# Nanobody variants against a bacterial DUF3842 family protein

A helical glutamine, whose amide can both donate and accept hydrogen bonds, lay at the heart of the site on the target, a bacterial DUF3842 family protein. Around it were charged side chains and a hydrophobic patch of valine, proline and leucine. All structures and outcomes described here were computed, and none was measured in the laboratory.

Target sequence: MNSKRIVLVLDGQGGGMGTQLIKMLAPVLPADCDLLAVGTNVLATNAMLKAGARRGATGENAVVYNASRADLILGPIGMILANGIMGEVSPRMASAVSGSEAEKILVPSSHCGVQIAGTQDCRLEEYLQSAVTLALRALES

Starting nanobody sequence: QVQLQESGGGLVQAGGSLRLSCAVSGIAVDSLIFYWYRQAPGKQRELVAIILQSSRAAYADSAKGRFTISRDNTKNTVYLQMDNLKPEDTAVYYCNAFDDRRSYWGQGTQVTVSS

A model of the two together, with the target as the first chain:
Amino acid sequence: MNSKRIVLVLDGQGGGMGTQLIKMLAPVLPADCDLLAVGTNVLATNAMLKAGARRGATGENAVVYNASRADLILGPIGMILANGIMGEVSPRMASAVSGSEAEKILVPSSHCGVQIAGTQDCRLEEYLQSAVTLALRALES
Amino acid sequence: QVQLQESGGGLVQAGGSLRLSCAVSGIAVDSLIFYWYRQAPGKQRELVAIILQSSRAAYADSAKGRFTISRDNTKNTVYLQMDNLKPEDTAVYYCNAFDDRRSYWGQGTQVTVSS
């Protein structure tokens, strides 16, 4: 039986946010975690692989397939928005990610047109630190 | 007002050791996550070590086996013990604290490792 937990990082465009998440996560993940990256496009995927993801895949079907198998999903909040990330996120991708049983840890971005009530504006670094903290806490249980 | 102050940097011969200190005021260290970062000239800042509130620590590949992050709650101070130093460890080292919402940075301390 595969006992490895799947930590999935999703991103689009140039993979900037996903790259930063992976650089922070890879050194600190428990040994029983597999760090996978899926990009909406090959540039994002390649950037995340270079940052330290163990394996990667690209495209709509890769997002749908891997979201259904993940234990934890991280990425920009646009990954759950139909036509998010300048249209790189299809309605099918958004539905698969939001509907996944995985715990979702999503980072706000100005490109998504989303505000979350009760939150304060943070620097991107602070959002990333929060995301990593939430991930590590989820993986400790 | 939360403040972080690094100290303990300096010039050291390759193979030597240094202990960096990050003194914290304005908040208790046991409520924070701490990071040590470093930045060499012309390079991007990189993560070196992290210590969680649970005291679980983790290290970048370049630091594993040589560096140890620790916390002393009575002195409200976080440390980075650096052993077997190499010239490529030369950088400004920054202490960074995170309280689950806000990030606080120290000013950095220079470490120079001569061959």

In the starting model, this glutamine, target Q129, was contacted by binder Y35, N96, F98 and S103, while CDR2 reached target V28 and L136. Each variant was made from, and compared with, the current lead, initially the starting design. All mutations were in the nanobody.

## The CDR loops around target Q120, Q129 and L136

R101Y+R102Y, in CDR3, ranked far lower than the current lead. Binder R102 had hydrogen-bonded to target Q120, while R101 had only grazed target Q120, C122 and E126. The variant could not be placed reliably on the target. Removing two positive charges near an acidic residue may have contributed, but neither mutation was isolated.

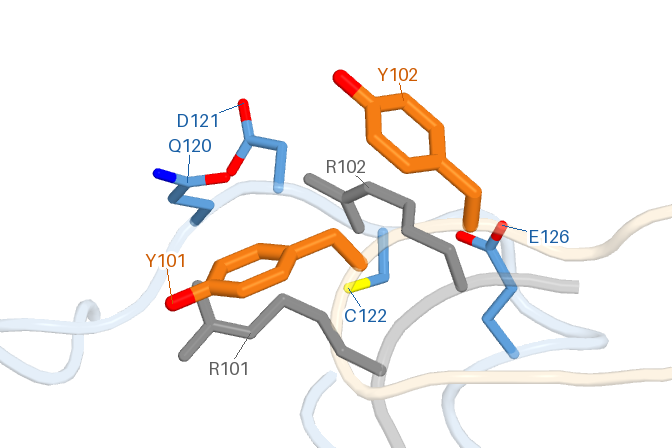
R101Y+R102Y overlaid on the earlier pose near target Q120, C122 and E126, with old side chains gray, new ones orange and target residues blue. Throughout, dashed lines are the polar contacts of just the one model drawn; the text counts only contacts that most of the models share.

L52R+N96T underperformed severely in silico. Binder L52 in CDR2 had rested against target L136, and N96 in CDR3 had hydrogen-bonded to target Q129. No dependable pose emerged, so a charge beside a leucine and an altered reach toward the glutamine remained only possible explanations.

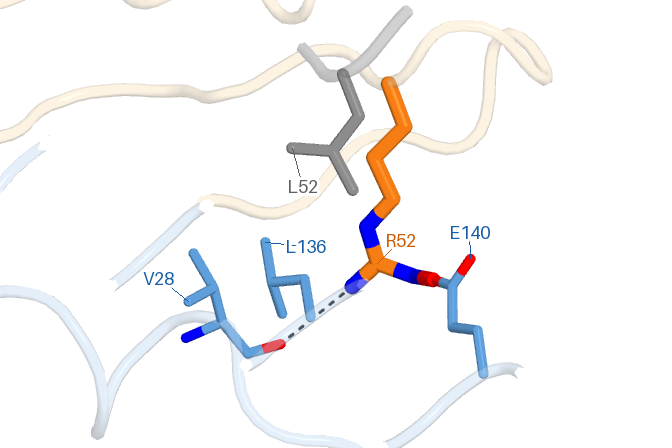
L52R with target V28, L136 and E140.

I33S+S103K was expected to hurt binding greatly. In the current lead, I33 of CDR1 lay against target T133, and S103 of CDR3 hydrogen-bonded to target Q129 and, through its backbone, to target E126. The variant's placement was too uncertain to show what replaced these contacts.

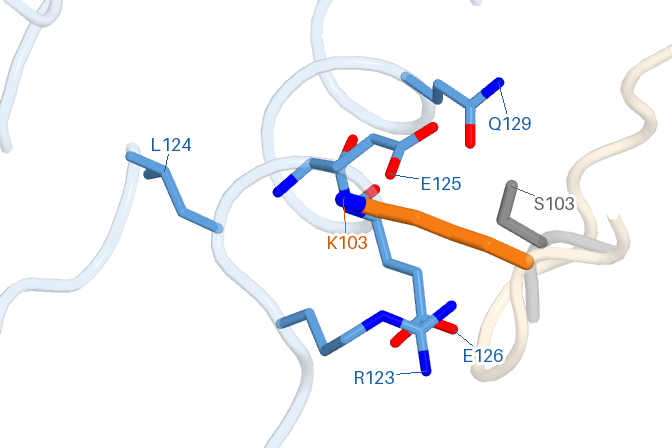
S103K superimposed on the earlier pose, beside target E125, E126 and Q129.

R102H+S103N ranked lower. The histidine lost the arginine's hydrogen bond to target Q120 and found no stable partner. The asparagine still bonded to target Q129 but gave up the serine's contacts with target E126. Packing also lapsed between binder I33 and target T133, and between binder F98 and target Q129, suggesting a looser fit along the helix.

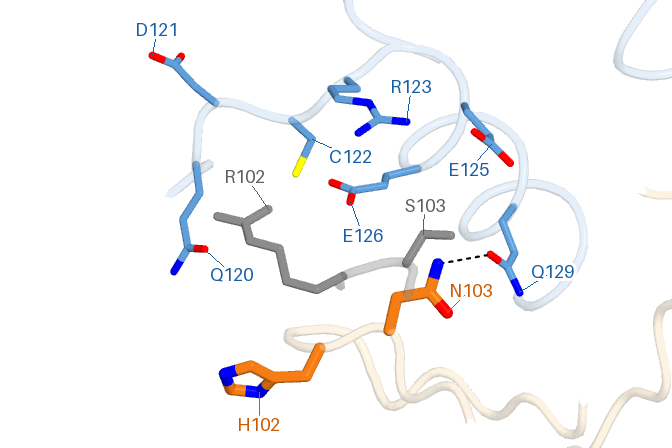
R102H+S103N with target Q120, E125, E126 and Q129.

L52H, in CDR2, underperformed the current lead in silico. Histidine touched target L136 as leucine had, and binder A58 gained a contact with target P27, so the contacts alone did not explain the decline. A polar ring may be a poorer partner for the target's leucine than an aliphatic side chain.

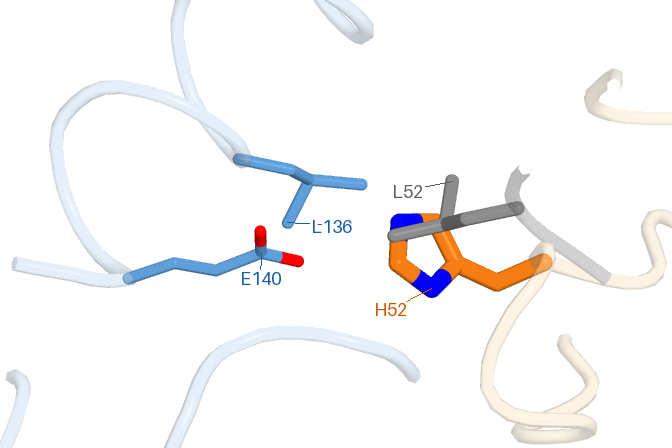
L52H beside target L136 and E140.

With Y35V+S103D, the design ranked far lower. Binder Y35 in CDR1 and S103 had both engaged target Q129, and the variant yielded no trustworthy pose. Valine has much less reach than tyrosine, and aspartate would bring negative charge near target E125 and E126. Either could have been responsible.

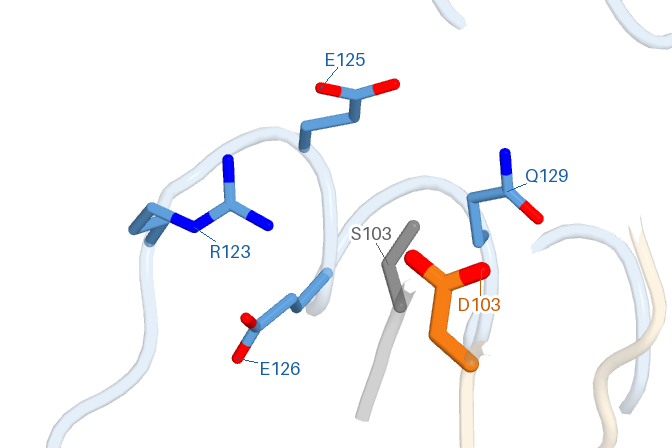
S103D among target R123, E125, E126 and Q129.

R101W was expected to hurt binding. The arginine had merely brushed target Q120, C122 and E126, and tryptophan made no persistent contact. Because little direct contact was lost, the arginine may have contributed through longer-range attraction to this acidic part of the target.

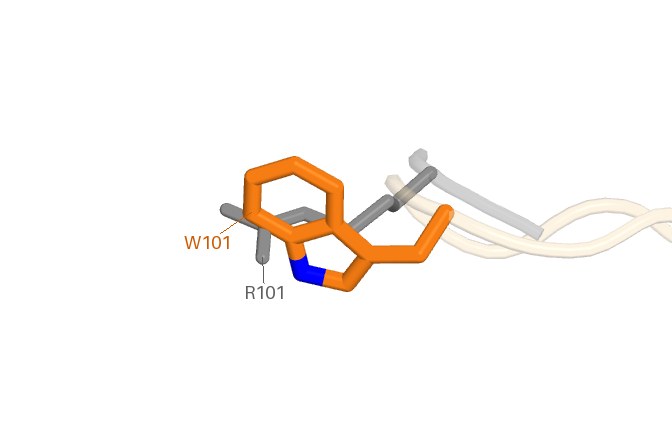
R101W with the earlier binder overlaid on the new pose and no target residue near enough to draw.

The CDR3 mutation F98L ranked lower. Phenylalanine had spanned target E126, Q129 and S130, whereas leucine no longer reached E126, and binder Y35 lost its packing against target Q129. The broad, flat ring probably covered this stretch of helix better than the smaller, branched side chain.

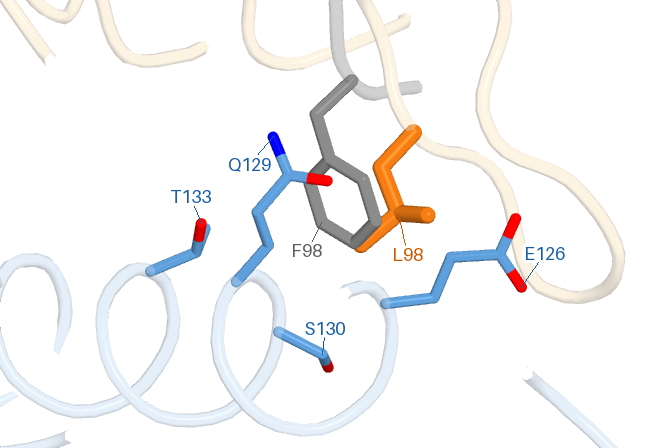
F98L against target E126, Q129, S130 and T133.

## The hydrophobic patch and the adjoining helix face

I50A, in CDR2, ranked about level with the current lead and was not retained. Isoleucine had packed against target V28, which alanine scarcely reached. Binder I33 shifted from target T133 to L136, and binder R56 gained a salt bridge with target E140, while binder Y35 and L52 lost their packing. These gains and losses may have offset each other.

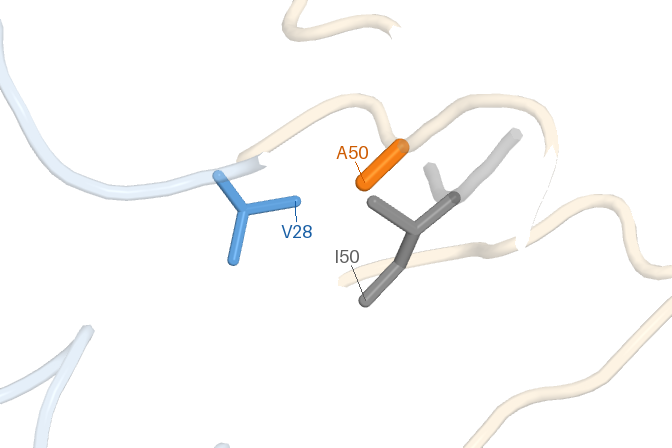
I50A next to target V28.

A58F, also in CDR2, outperformed the current lead in silico. Alanine had touched target V28, whereas phenylalanine lay against target P30 and L136. Elsewhere, binder Q53 gained a hydrogen bond to target R137, and binder R101 settled against target Q120. Proline and leucine offer nonpolar surfaces well suited to an aromatic ring, so fuller burial of this patch was a likely cause. The A58F variant became the current lead.

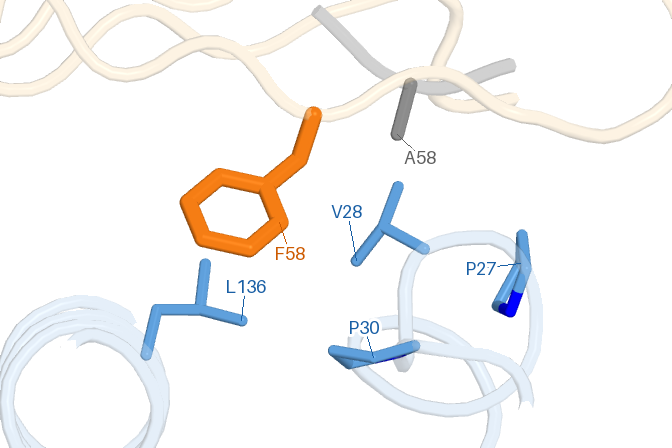
A58F with target P27, V28, P30 and L136.

I33Y+S54H left the ranking essentially unchanged. The CDR1 tyrosine kept the contact with target T133 and added packing and a hydrogen bond to target R137, but binder Q53 lost its own bond to that arginine. In CDR2, histidine forfeited the serine's hydrogen bond to target E140 and made no lasting contact. The pair appeared to trade one set of interactions for another and was not carried forward.

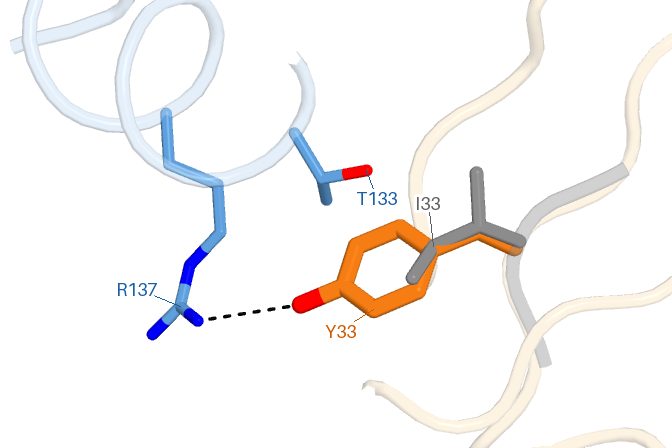
I33Y beside target T133 and R137.

F98W ranked far lower than the current lead. Tryptophan retained target Q129 and S130 but contacted T133 in place of E126. Binder S103 lost its backbone hydrogen bond to target E126, and binder R101 lost both its packing and its hydrogen bond with target Q120. The larger ring seemed to displace the neighboring part of CDR3, which, together with F98L, suggested a narrow size preference.

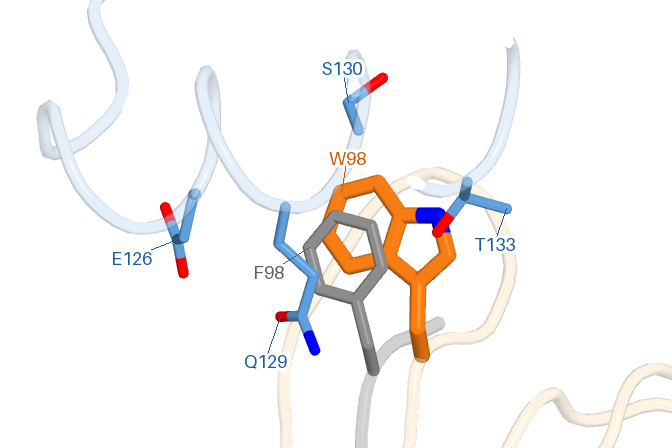
F98W against target E126, Q129, S130 and T133.

## The charged helix residues E126, R137 and E140

R56N+Y59I, in CDR2, was expected to help binding. In the current lead, binder R56 had rested against target E140, and asparagine kept that contact while adding a hydrogen bond. Binder position 59 only skimmed target P27 and V28 with either side chain. The short amide may have been better placed for the glutamate than the long arginine, although neither mutation was tested alone. Both joined A58F in the current lead.

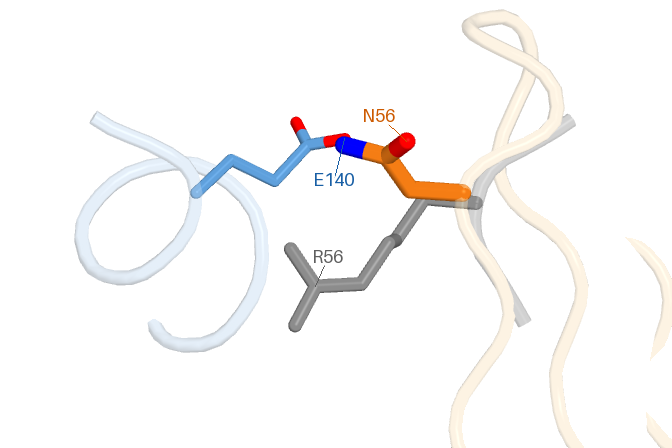
R56N next to target E140.

F58H+D100N underperformed in silico. Histidine kept contact with target V28 and L136 but lost P30, and the neutral asparagine in CDR3 gave up the aspartate's salt bridge with target R137. Binder I50 and L52 also lost packing against the helix, although framework W105 gained a hydrogen bond to target E125. Reduced hydrophobic coverage, the missing charge pair or both could account for the result.

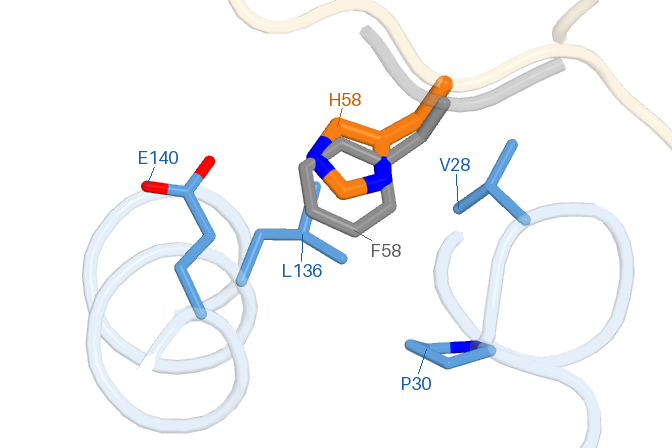
F58H with target V28, P30, L136 and E140.

For F98H+S103Q, the ranking fell sharply. Histidine left the phenylalanine's seat on target E126, Q129 and S130 and bonded to target T133 instead. Glutamine still bonded to target Q129 and touched E126, but without the serine's backbone hydrogen bond. New bonds from binder Y35 to the backbone of target T133, and from binder Y37 to target Q129, evidently did not compensate.

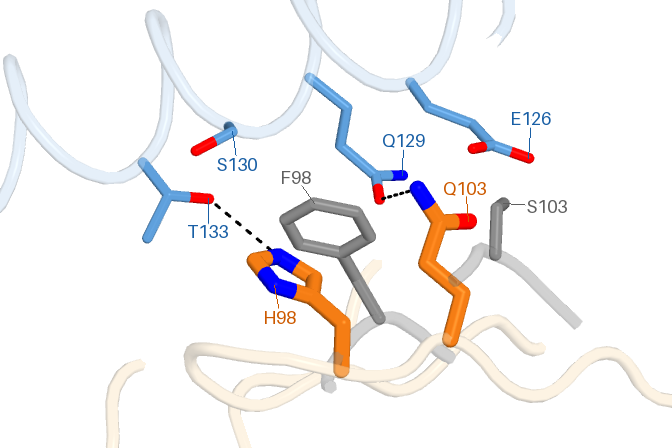
F98H+S103Q along target E126, Q129, S130 and T133.

S103K on its own was expected to hurt binding severely. Lysine formed a salt bridge with target E125 and lay against E126, but the serine's hydrogen bonds to target E126 and Q129 disappeared, as did the packing of binder L52 against target L136. Every replacement tried at position 103 was larger than serine, and none that could be placed kept the backbone bond. A small side chain therefore probably allowed the loop to approach the helix closely.

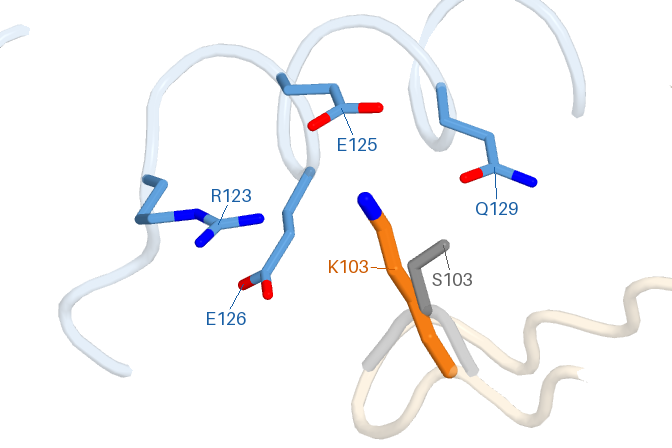
S103K among target R123, E125, E126 and Q129.

I33A+Q53D ranked higher. In CDR2, aspartate turned the glutamine's hydrogen bond with target R137 into a salt bridge, so that binder D53 and D100 both paired with this arginine. In CDR1, alanine kept only a trace of the isoleucine's contact with target T133. The added charge pair was a plausible source of the gain, but the two effects were not separated. Both mutations entered the current lead.

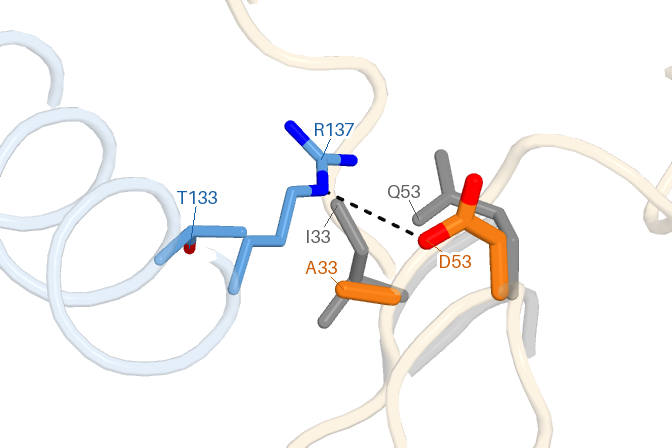
I33A+Q53D beside target T133 and R137.

F98L+R101I underperformed by a wide margin in silico. Leucine contacted target Q129, S130 and T133 but again missed E126. Isoleucine touched target C122 and lacked the arginine's packing and hydrogen bond with target Q120. The salt bridge between binder D100 and target R137 was also lost, suggesting that the disturbance extended through CDR3.

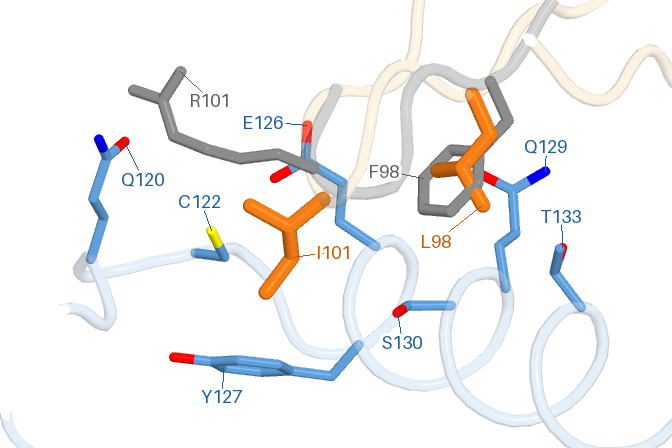
F98L+R101I with target Q120, C122, E126, Q129, S130 and T133.

## The interface as a whole

The best design overall carried I33A+Q53D+R56N+A58F+Y59I. It ranked far higher than the starting design, and its interface was predicted with confidence.

Final nanobody sequence: QVQLQESGGGLVQAGGSLRLSCAVSGIAVDSLAFYWYRQAPGKQRELVAIILDSSNAFIADSAKGRFTISRDNTKNTVYLQMDNLKPEDTAVYYCNAFDDRRSYWGQGTQVTVSS

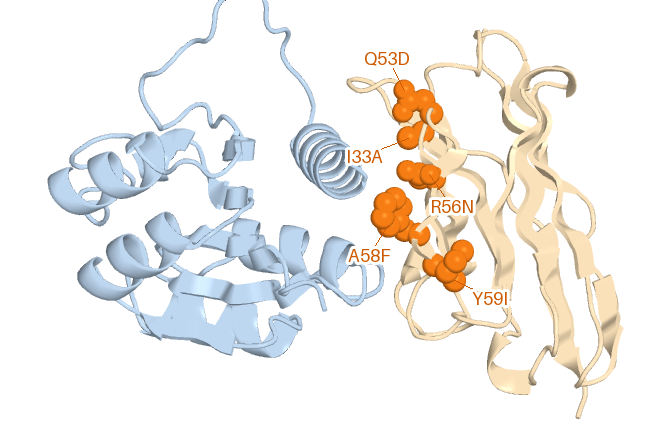
The final complex, with the target pale blue, the binder pale orange and side chains that differ from the start as orange spheres.

At the center of the site, the predictions favored a close fit around target E126 and Q129. This meant phenylalanine at binder position 98 and a small serine at 103, with Y35 and N96 adding hydrogen bonds to the glutamine. Nearby, they favored arginines at 101 and 102, which in the final model engaged target Q120 and E126, respectively.

Farther along the helix, the preferred designs met target R137 with aspartates at 53 and 100, and target E140 with short hydrogen-bond donors, binder S54 and N56. Target L136 was covered by nonpolar binder L52 and F58, with the ring also reaching target P30. Binder positions 33 and 50 appeared more tolerant, since each accepted alanine in at least one background.

The predictions argued against making F98 smaller or larger, enlarging S103, replacing the CDR3 arginines with aromatic or aliphatic residues, and placing polar side chains on the hydrophobic patch. Even a new salt bridge or hydrogen bond was disfavored when it came at the expense of the close CDR3 contacts with target E126 and Q129.